# Designing a minibinder for a Rhodospirillales PAS domain-containing protein

Target sequence: MTDETLVLRHPKLLSLYAFWLEQCAGAPLPLASALNPAELRPWLGNLLIMDVVRGADFVYSYYGQSFSDSFGEDRVGQSIARLPEGQSDILRAEYDTVRSEIKPVARVYTADFDGVPSTWERLVLPLSEDGATVGKLLVGAYKLDRPHPIGMGTPRPV

Starting binder sequence: MKRPLTLGEQLQDLQDAQHAAEYPEARRIYLENRANRGMPARRVRVTYSSGRVYYYRVYSREY

In silico complex, binder last:
């Protein structure tokens, strides 16, 4: 094991993480208002923004074109509570971990769309509105070129 | 009622501009929305004649 805390596979997410670290500038949490939105252009269609609402809910405030293309919806303005019940609980727990621990999380997951299974990698990065607490999440997600090795991903029929 | 844009709205503007550069069908809506940015808006699903779908924020001066 190395001293590195986060392992990422997709090269776009590696560069997004590096960008976020630069925005931290040594602090644990960068200000959302200090980001230059034009600098996010390399990832634009594969980003989404979650707003933390009432300290406990997460509402989409930006939804990249790759997601609306893949899932047939624009979720801006929706709470994650609108997701199917099993999915919303998993996502809320992940986002709550990022918010409460003030640290990035990455996960590889398999999604079945139009009968074609695909594997995605998601990186969740905390942002502050006030310099101290997490008020937004910057989320990037990309399809990986191939499934998890040895079928270690969740079997669909099970 | 014009107000400062949120991060999400700024990213949406960038995505809309990128889309309009790629799809000529989008240019008029993009220019109208850019002129009215910051006004009250609703989201609309637009399907082009090609079948492509894009989600716009449609702004109104008479909201």
């Amino acid at each position: 094991m190395t001293d590195e805390t986060l392992v990422l596979r997709h090269p776009k997410l590696l560069s997004l993480y590096a960008f976020w670290l630069e925005q931290c500038a040594g602090a644990p949490l960068p200000l959302a208002s200090a980001l230059n939105p034009a600098e996010l252009r390399p990832w634009l269609g594969n980003l989404l923004i979650m707003d933390v609402v009432r300290g406990a809910d997460f509402v989409y405030s930006y939804y990249g074109q790759s997601f609306s293309d893949s899932f047939g919806e624009d979720r801006v303005g929706q709470s994650i509570a609108r997701l199917p019940e099993g999915q919303s609980d998993i996502l809320r727990a992940e986002y709550d971990t990022v918010r409460s621990e003030i640290k990035p999380v990455a996960r590889v997951y398999t999604a079945d769309f139009d009968g074609v299974p695909s594997t995605w990698e998601r990186l969740v990065l905390p942002l502050s509105e006030d310099g101290a607490t997490v008020g937004k999440l910057l989320v990037g997600a990309y399809k990986l070129d191939r499934p998890h090795p040895i079928g270690m991903g969740t079997p669909r029929p099970v | 009622m014009k107000r400062p844009l949120t991060l999400g709205e700024q990213l949406q503007d960038l995505q809309d501009a990128q889309h309009a550069a790629e799809y000529p069908e989008a240019r008029r809506i993009y220019l109208e929305n850019r002129a009215n940015r910051g006004m009250p808006a609703r989201r609309v699903r637009v399907t082009y004649s090609s079948g492509r779908v894009y989600y716009y924020r449609v702004y109104s001066r008479e909201y």

Every structure and every verdict on binding here comes from computation, not measurement.

## Gly8 to Trp, Tyr55 to Lys

Q: How does the starting binder respond to these substitutions in its first helix and second strand?

A: Predicted binding is much weaker, so neither is kept. Trp8 rests against target Ser61, which glycine only grazes. However, Lys55 loses the tyrosine's packing against target Ser68, Glu73 and Asp74 and its hydrogen bond to the Gly72 backbone, possibly the larger effect.

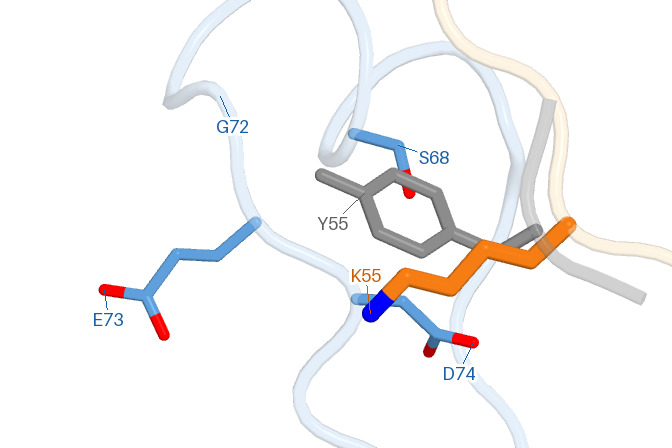
Tyr55 to Lys, with the old side chain gray, the new one orange, and target Ser68, Gly72, Glu73 and Asp74 blue. The close-ups each come from a single predicted structure, whose polar contacts are dashed; the text follows the consensus of the predictions, so the two can differ.

## Leu7 to Phe, Leu14 to Ala, Arg57 to Trp

Q: What comes of adding aromatic rings to the first helix and second strand while trimming helix position 14?

A: Predicted binding is stronger, and this candidate becomes the current lead. Phe7 keeps leucine's contact with target Ile49 and trades Pro37 for Leu35 and Lys136. Trp57 meets target Val76, where arginine has no steady partner. This packing may outweigh Ala14's retreat from target Pro37 and Leu44 and the loss of binder Tyr55's hydrogen bond.

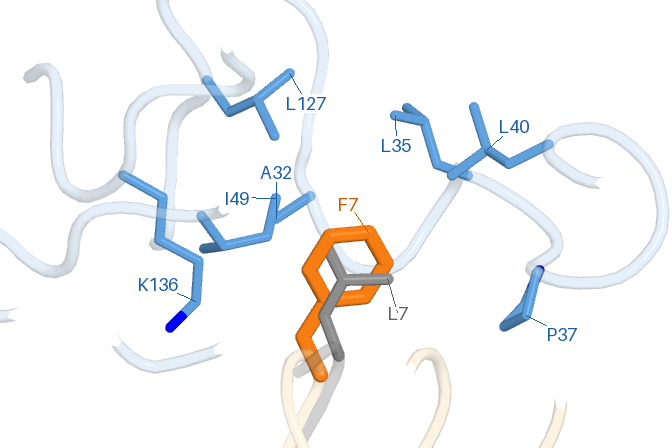
Leu7 to Phe among target Leu35, Pro37, Ile49 and Lys136.

## Leu11 to Glu, Gln18 to Met, Trp57 to Tyr

Q: How do glutamate and methionine in the first helix fare alongside a smaller ring at 57?

A: The combination is computed to be strongly unfavorable. Glu11 inherits leucine's target neighbors, Pro37, Leu40, Leu44, Ile49 and Tyr62, and burying a charge in that nonpolar patch is probably costly. Met18 increases contact with target Arg41, while Tyr57 still meets Val76.

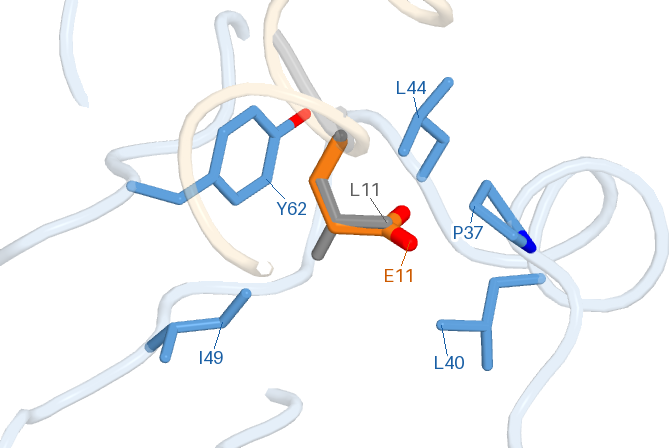
Leu11 to Glu against target Pro37, Leu40, Leu44, Ile49 and Tyr62.

## Phe7 to Lys, Gln18 to Leu, Arg43 to Ala

Q: What happens when the first helix gains a positive charge and a leucine, and the first strand loses an arginine?

A: Predicted binding is far weaker, and the candidate cannot be placed reliably on the target. In the current lead, Phe7 lies against target Leu35, Ile49 and Lys136, while binder Arg43 forms a salt bridge with target Asp74. Removing either anchor could be responsible.

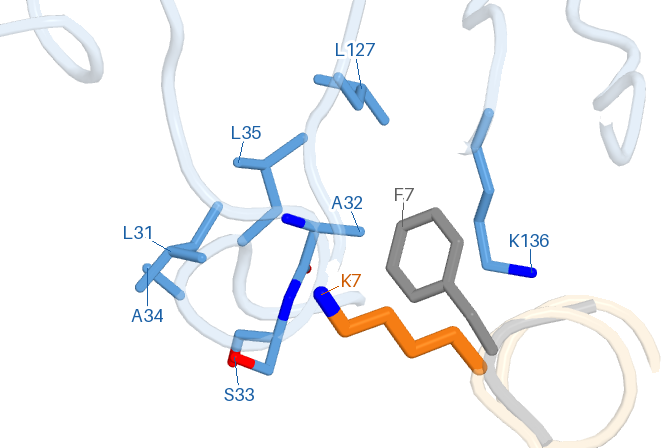
Phe7 to Lys, overlaid on the earlier design's pose, near target Ala32, Leu35 and Lys136.

## Phe7 to Tyr, Tyr54 to Ala, Tyr55 to Glu

Q: What is the effect of adding a tyrosine to the first helix and removing two from the second strand?

A: Modelled binding weakens sharply. Tyr7 gains a hydrogen bond to the backbone of target Leu35, but Ala54 gives up most contact with target Gln65. Glu55 replaces a well-packed ring with a negative charge beside target Asp74, which likely repels it.

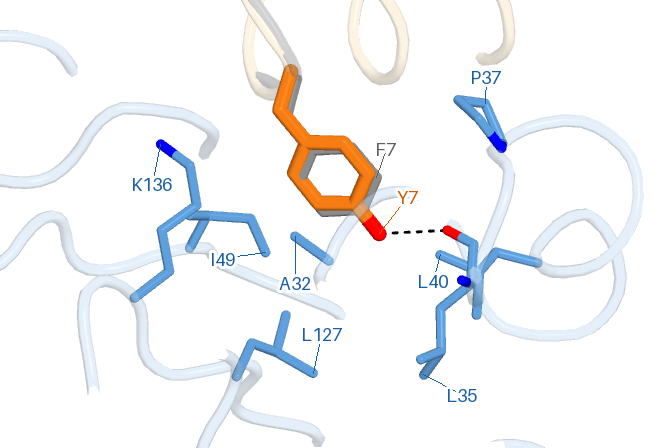
Phe7 to Tyr beside target Ala32, Leu35, Pro37, Ile49 and Lys136.

## His19 to Ser, Tyr55 to Lys

Q: Does a smaller residue at helix position 19, paired with lysine on the second strand, help or hurt?

A: Predicted binding is weaker. Ser19 loses histidine's faint contact with target Gln65. Lys55 still reaches target Ser68 and Asp74 and hydrogen-bonds to the Glu73 backbone, while binder Arg52 and Val53 gain contacts with target Gln65. A flexible lysine may be a poor substitute for the flat ring.

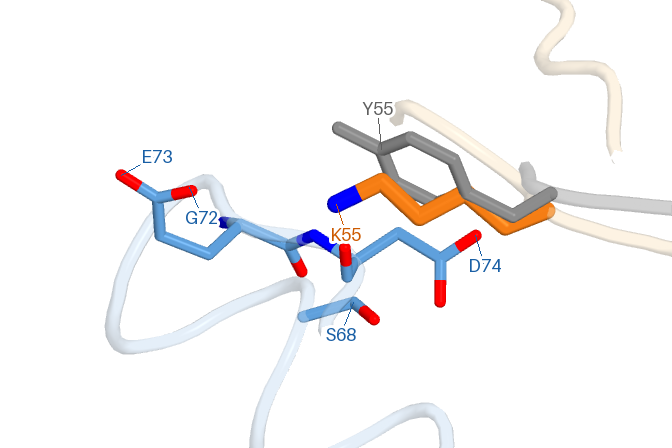
Tyr55 to Lys facing target Ser68, Gly72, Glu73 and Asp74.

## Gln10 to Met, Gln15 to Tyr, Gln18 to Tyr

Q: What if three glutamines in the first helix become less polar residues?

A: Predicted binding is essentially unchanged, and the current lead stays. Met10 has less contact with target Pro37. Tyr15 lies against target Leu44, Gly45 and Gln65 but loses glutamine's hydrogen bonds to Tyr62 and the Gln65 backbone. Tyr18 settles onto target Arg41, so gains and losses may cancel.

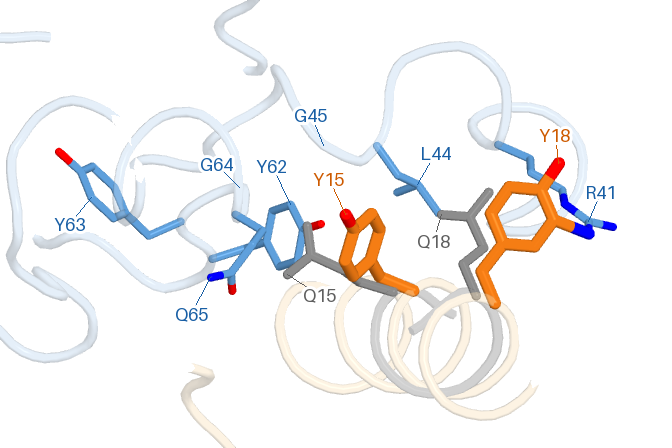
Gln15 to Tyr and Gln18 to Tyr near target Arg41, Leu44, Tyr62 and Gln65.

## Tyr23 to Leu, Ala35 to Glu

Q: How do these substitutions in a binder loop and the second helix play out?

A: They are computed to be favorable, and both enter the current lead. Neither position touches the target steadily, before or after. The backbone of binder Val53 gains a hydrogen bond to target Gln65, but that also happens in the previous two candidates, so the contacts leave the improvement unexplained.

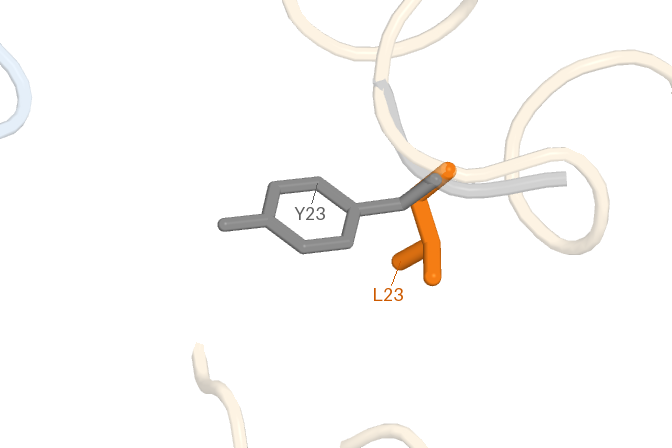
Tyr23 to Leu, with no target residue near enough to draw.

## Ala14 to Glu, Ile29 to Glu

Q: What follows from placing a glutamate in each of the first two helices?

A: Expected binding is much weaker. Glu14 reaches further than alanine, contacting target Pro37 and Ala38 and forming a salt bridge with Arg41. Yet binder Arg43 slips off target Val76, and binder Tyr55 off target Glu73 and Asp74. Position 29 has no steady target contact, so a charge there might act by disturbing the binder's fold.

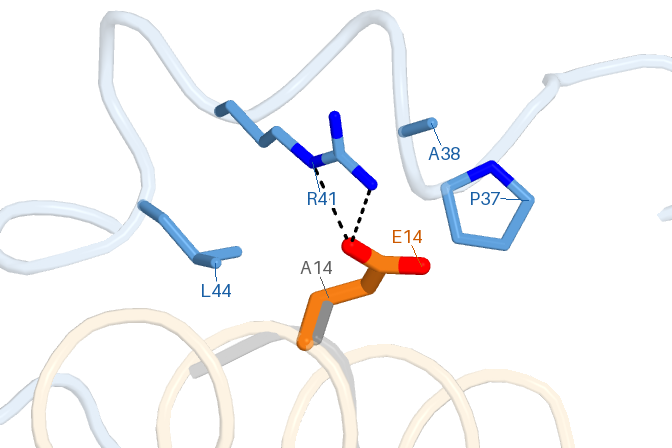
Ala14 to Glu beside target Pro37, Ala38, Arg41 and Leu44.

## Gln18 to Arg, Tyr55 to Lys

Q: How does extra positive charge on the first helix and second strand perform?

A: This pair is computed to be highly unfavorable. Arg18 hydrogen-bonds to the backbone of target Arg41, a residue glutamine only skims. Lys55 keeps target Asp74 but loses Ser68 and Glu73. Every Lys55 candidate so far falls behind, suggesting that the ring matters, although none tests it alone.

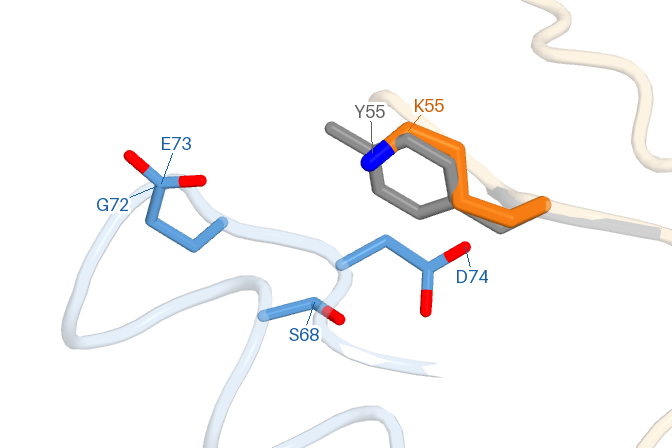
Tyr55 to Lys alongside target Ser68, Glu73 and Asp74.

## Gln15 to Asn, Arg43 to Ser, Tyr54 to Gln

Q: What do smaller polar residues do across the first helix and both strands?

A: Predicted binding falls steeply, with no dependable bound arrangement. In the current lead, Gln15 hydrogen-bonds to target Tyr62 and Gln65, Arg43 pairs with target Asp74, and Tyr54 leans on target Gln65. The shorter replacements may not span those gaps.

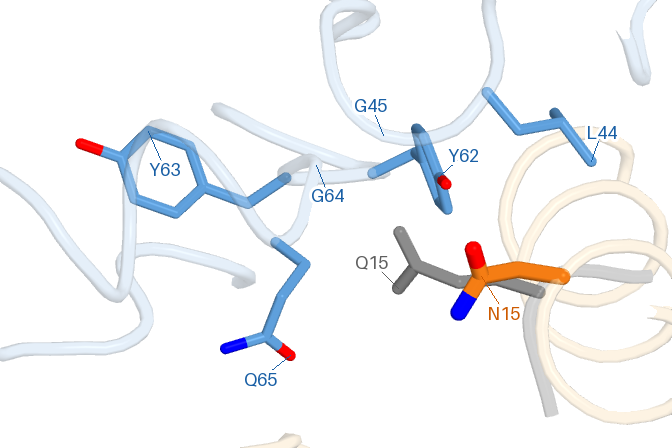
Gln15 to Asn near target Tyr62, Gly64 and Gln65.

## Leu11 to Ala, Trp57 to Tyr

Q: What is the result of reducing bulk at helix position 11 and strand position 57?

A: Computed binding is far weaker. Ala11 retains target Tyr62 but no longer reaches Pro37, Leu40, Leu44 or Ile49, probably leaving the nonpolar patch underfilled. Tyr57 keeps contact with target Val76, and binder Phe7 picks up target Leu127.

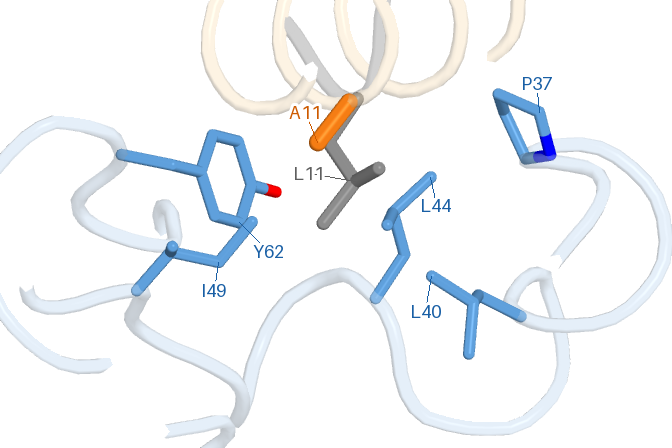
Leu11 to Ala amid target Pro37, Leu40, Leu44, Ile49 and Tyr62.

## Ala14 to Val, Arg43 to Phe, Tyr54 to Ser

Q: How do nonpolar substitutions in the first helix and first strand combine with serine on the second strand?

A: Predicted binding is much weaker, and the binder's placement is too uncertain to read contacts. Phe43 cannot reproduce arginine's salt bridge with target Asp74, and Ser54 lacks the ring that meets target Gln65. All three candidates replacing Arg43 lose a reliable placement, which implicates it without isolating it.

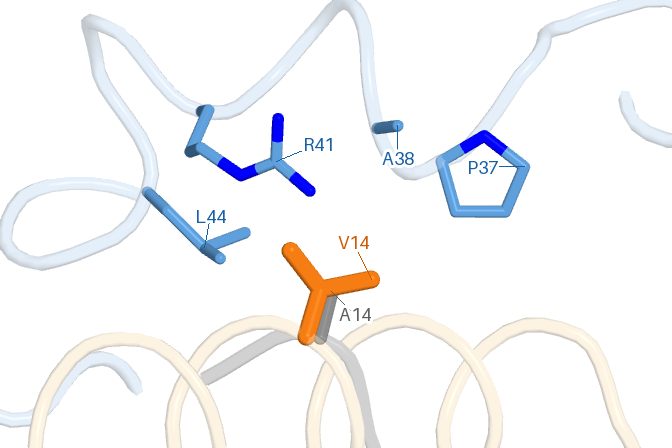
Ala14 to Val near target Pro37, Ala38, Arg41 and Leu44.

## Phe7 to Trp, Leu11 to Phe, Ala14 to Lys

Q: What happens when three side chains along the first helix grow larger?

A: The set is computed to be strongly unfavorable. Trp7 exchanges target Leu35 for Ala32, Phe11 adds target Asn36 to leucine's contacts, and Lys14 meets target Pro37. Binder Glu22 gains a salt bridge with target Arg41, but Gln10 leaves target Pro37 and Gln15 loses its hydrogen bond to target Gln65. The added bulk may displace the helix.

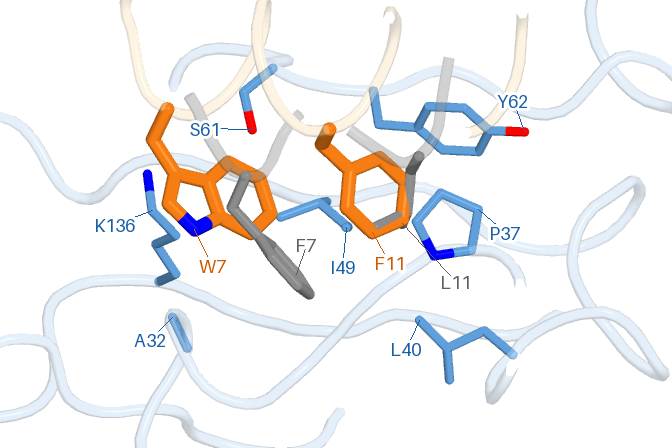
Leu11 to Phe and Phe7 to Trp among target Ala32, Pro37, Ile49, Tyr62 and Lys136.

## Gln18 to Glu, Trp57 to Tyr

Q: How does an acid at helix position 18 fare with tyrosine at strand position 57?

A: Predicted binding is weaker. Glu18 turns a marginal contact with target Arg41 into a salt bridge, but Tyr57 only brushes target Ser61 and Val76. Losing tryptophan's broader packing on Val76 may cost more than the charge pair returns.

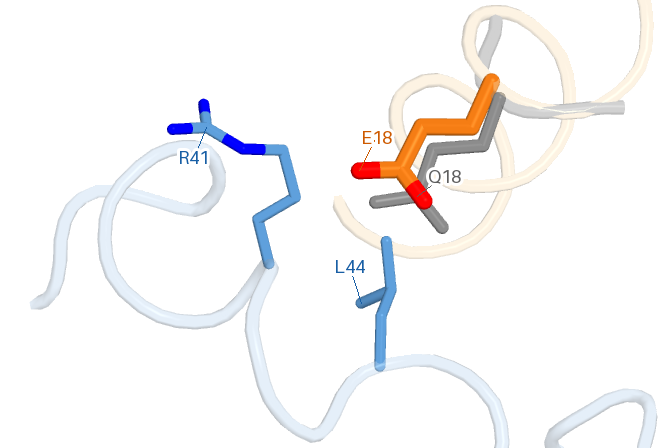
Gln18 to Glu next to target Arg41 and Leu44.

## Ala14 to Glu, Val58 to Lys

Q: What does glutamate at helix position 14 do when accompanied by lysine on the second strand?

A: Predicted binding is stronger, making this the current lead. Unlike alanine, Glu14 packs against target Pro37, Ala38 and Leu44 and forms a salt bridge with Arg41. Lys58 has no steady target partner. The earlier Glu14 candidate has the same bridge, so the opposite outcomes point to the companions: Glu29 may be harmful, Lys58 helpful, or both.

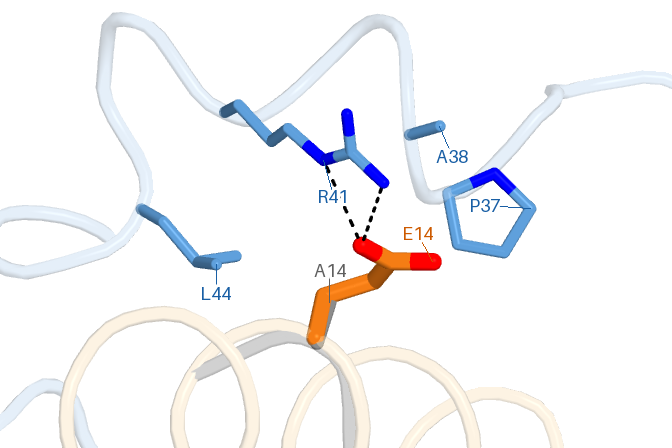
Ala14 to Glu facing target Pro37, Ala38, Arg41 and Leu44.

## Leu23 to Asp, Ser50 to Asn, Lys58 to Arg

Q: What comes of two loop substitutions and an exchange of basic residues on the second strand?

A: Predicted binding holds about level, and the substitutions are not adopted. None of these positions contacts the target steadily in either design, which fits the outcome, though binder Tyr55 regains target Glu73.

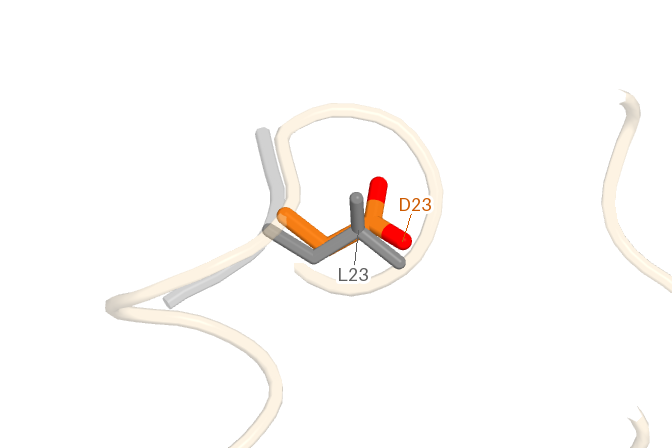
Leu23 to Asp, with no target residue close enough to show.

## The overall lead and what the target wants

The best design comes from the Ala14 to Glu, Val58 to Lys candidate. It differs from the start by Phe7, Glu14, Leu23, Glu35, Trp57 and Lys58. Its predicted binding is far stronger than the starting binder's, and its interface is modelled with confidence.

Final binder sequence: MKRPLTFGEQLQDEQDAQHAAELPEARRIYLENRENRGMPARRVRVTYSSGRVYYYWKYSREY

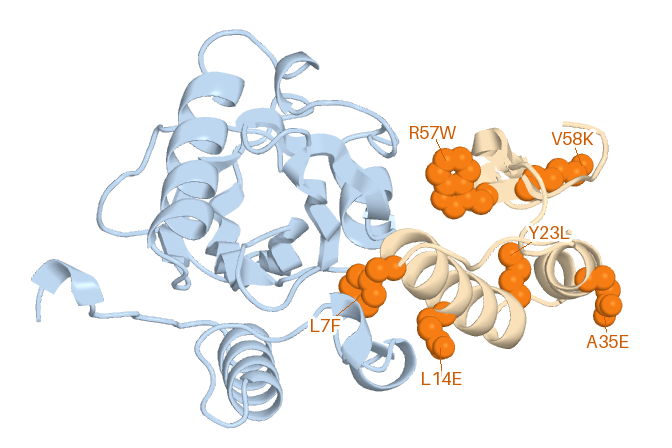
The final complex, with the target pale blue, the binder pale orange, and side chains that differ from the start as orange spheres.

On the binder's first helix, the predictions favor nonpolar side chains of matched size: Phe7 against target Leu35, Ile49 and Lys136, and Leu11 against target Pro37, Leu40, Leu44, Ile49 and Tyr62. Beside them, Glu14 pairs with target Arg41. Gln15 hydrogen-bonds to target Tyr62 and Gln65, although a candidate with tyrosine there does about as well.

On the strands, the predictions favor positively charged Arg43 opposite target Asp74, plus aromatic rings: Tyr54 on target Gln65, Tyr55 on target Ser68 and Asp74, and Trp57 on target Val76.

They disfavor charging or shrinking binder position 11, enlarging 7, 11 and 14 together, replacing Arg43, removing the rings at 54 and 55, reducing Trp57 to tyrosine, and possibly charging position 29. Because the substitutions come in groups, each preference is an inference, and a new salt bridge does not by itself ensure stronger predicted binding.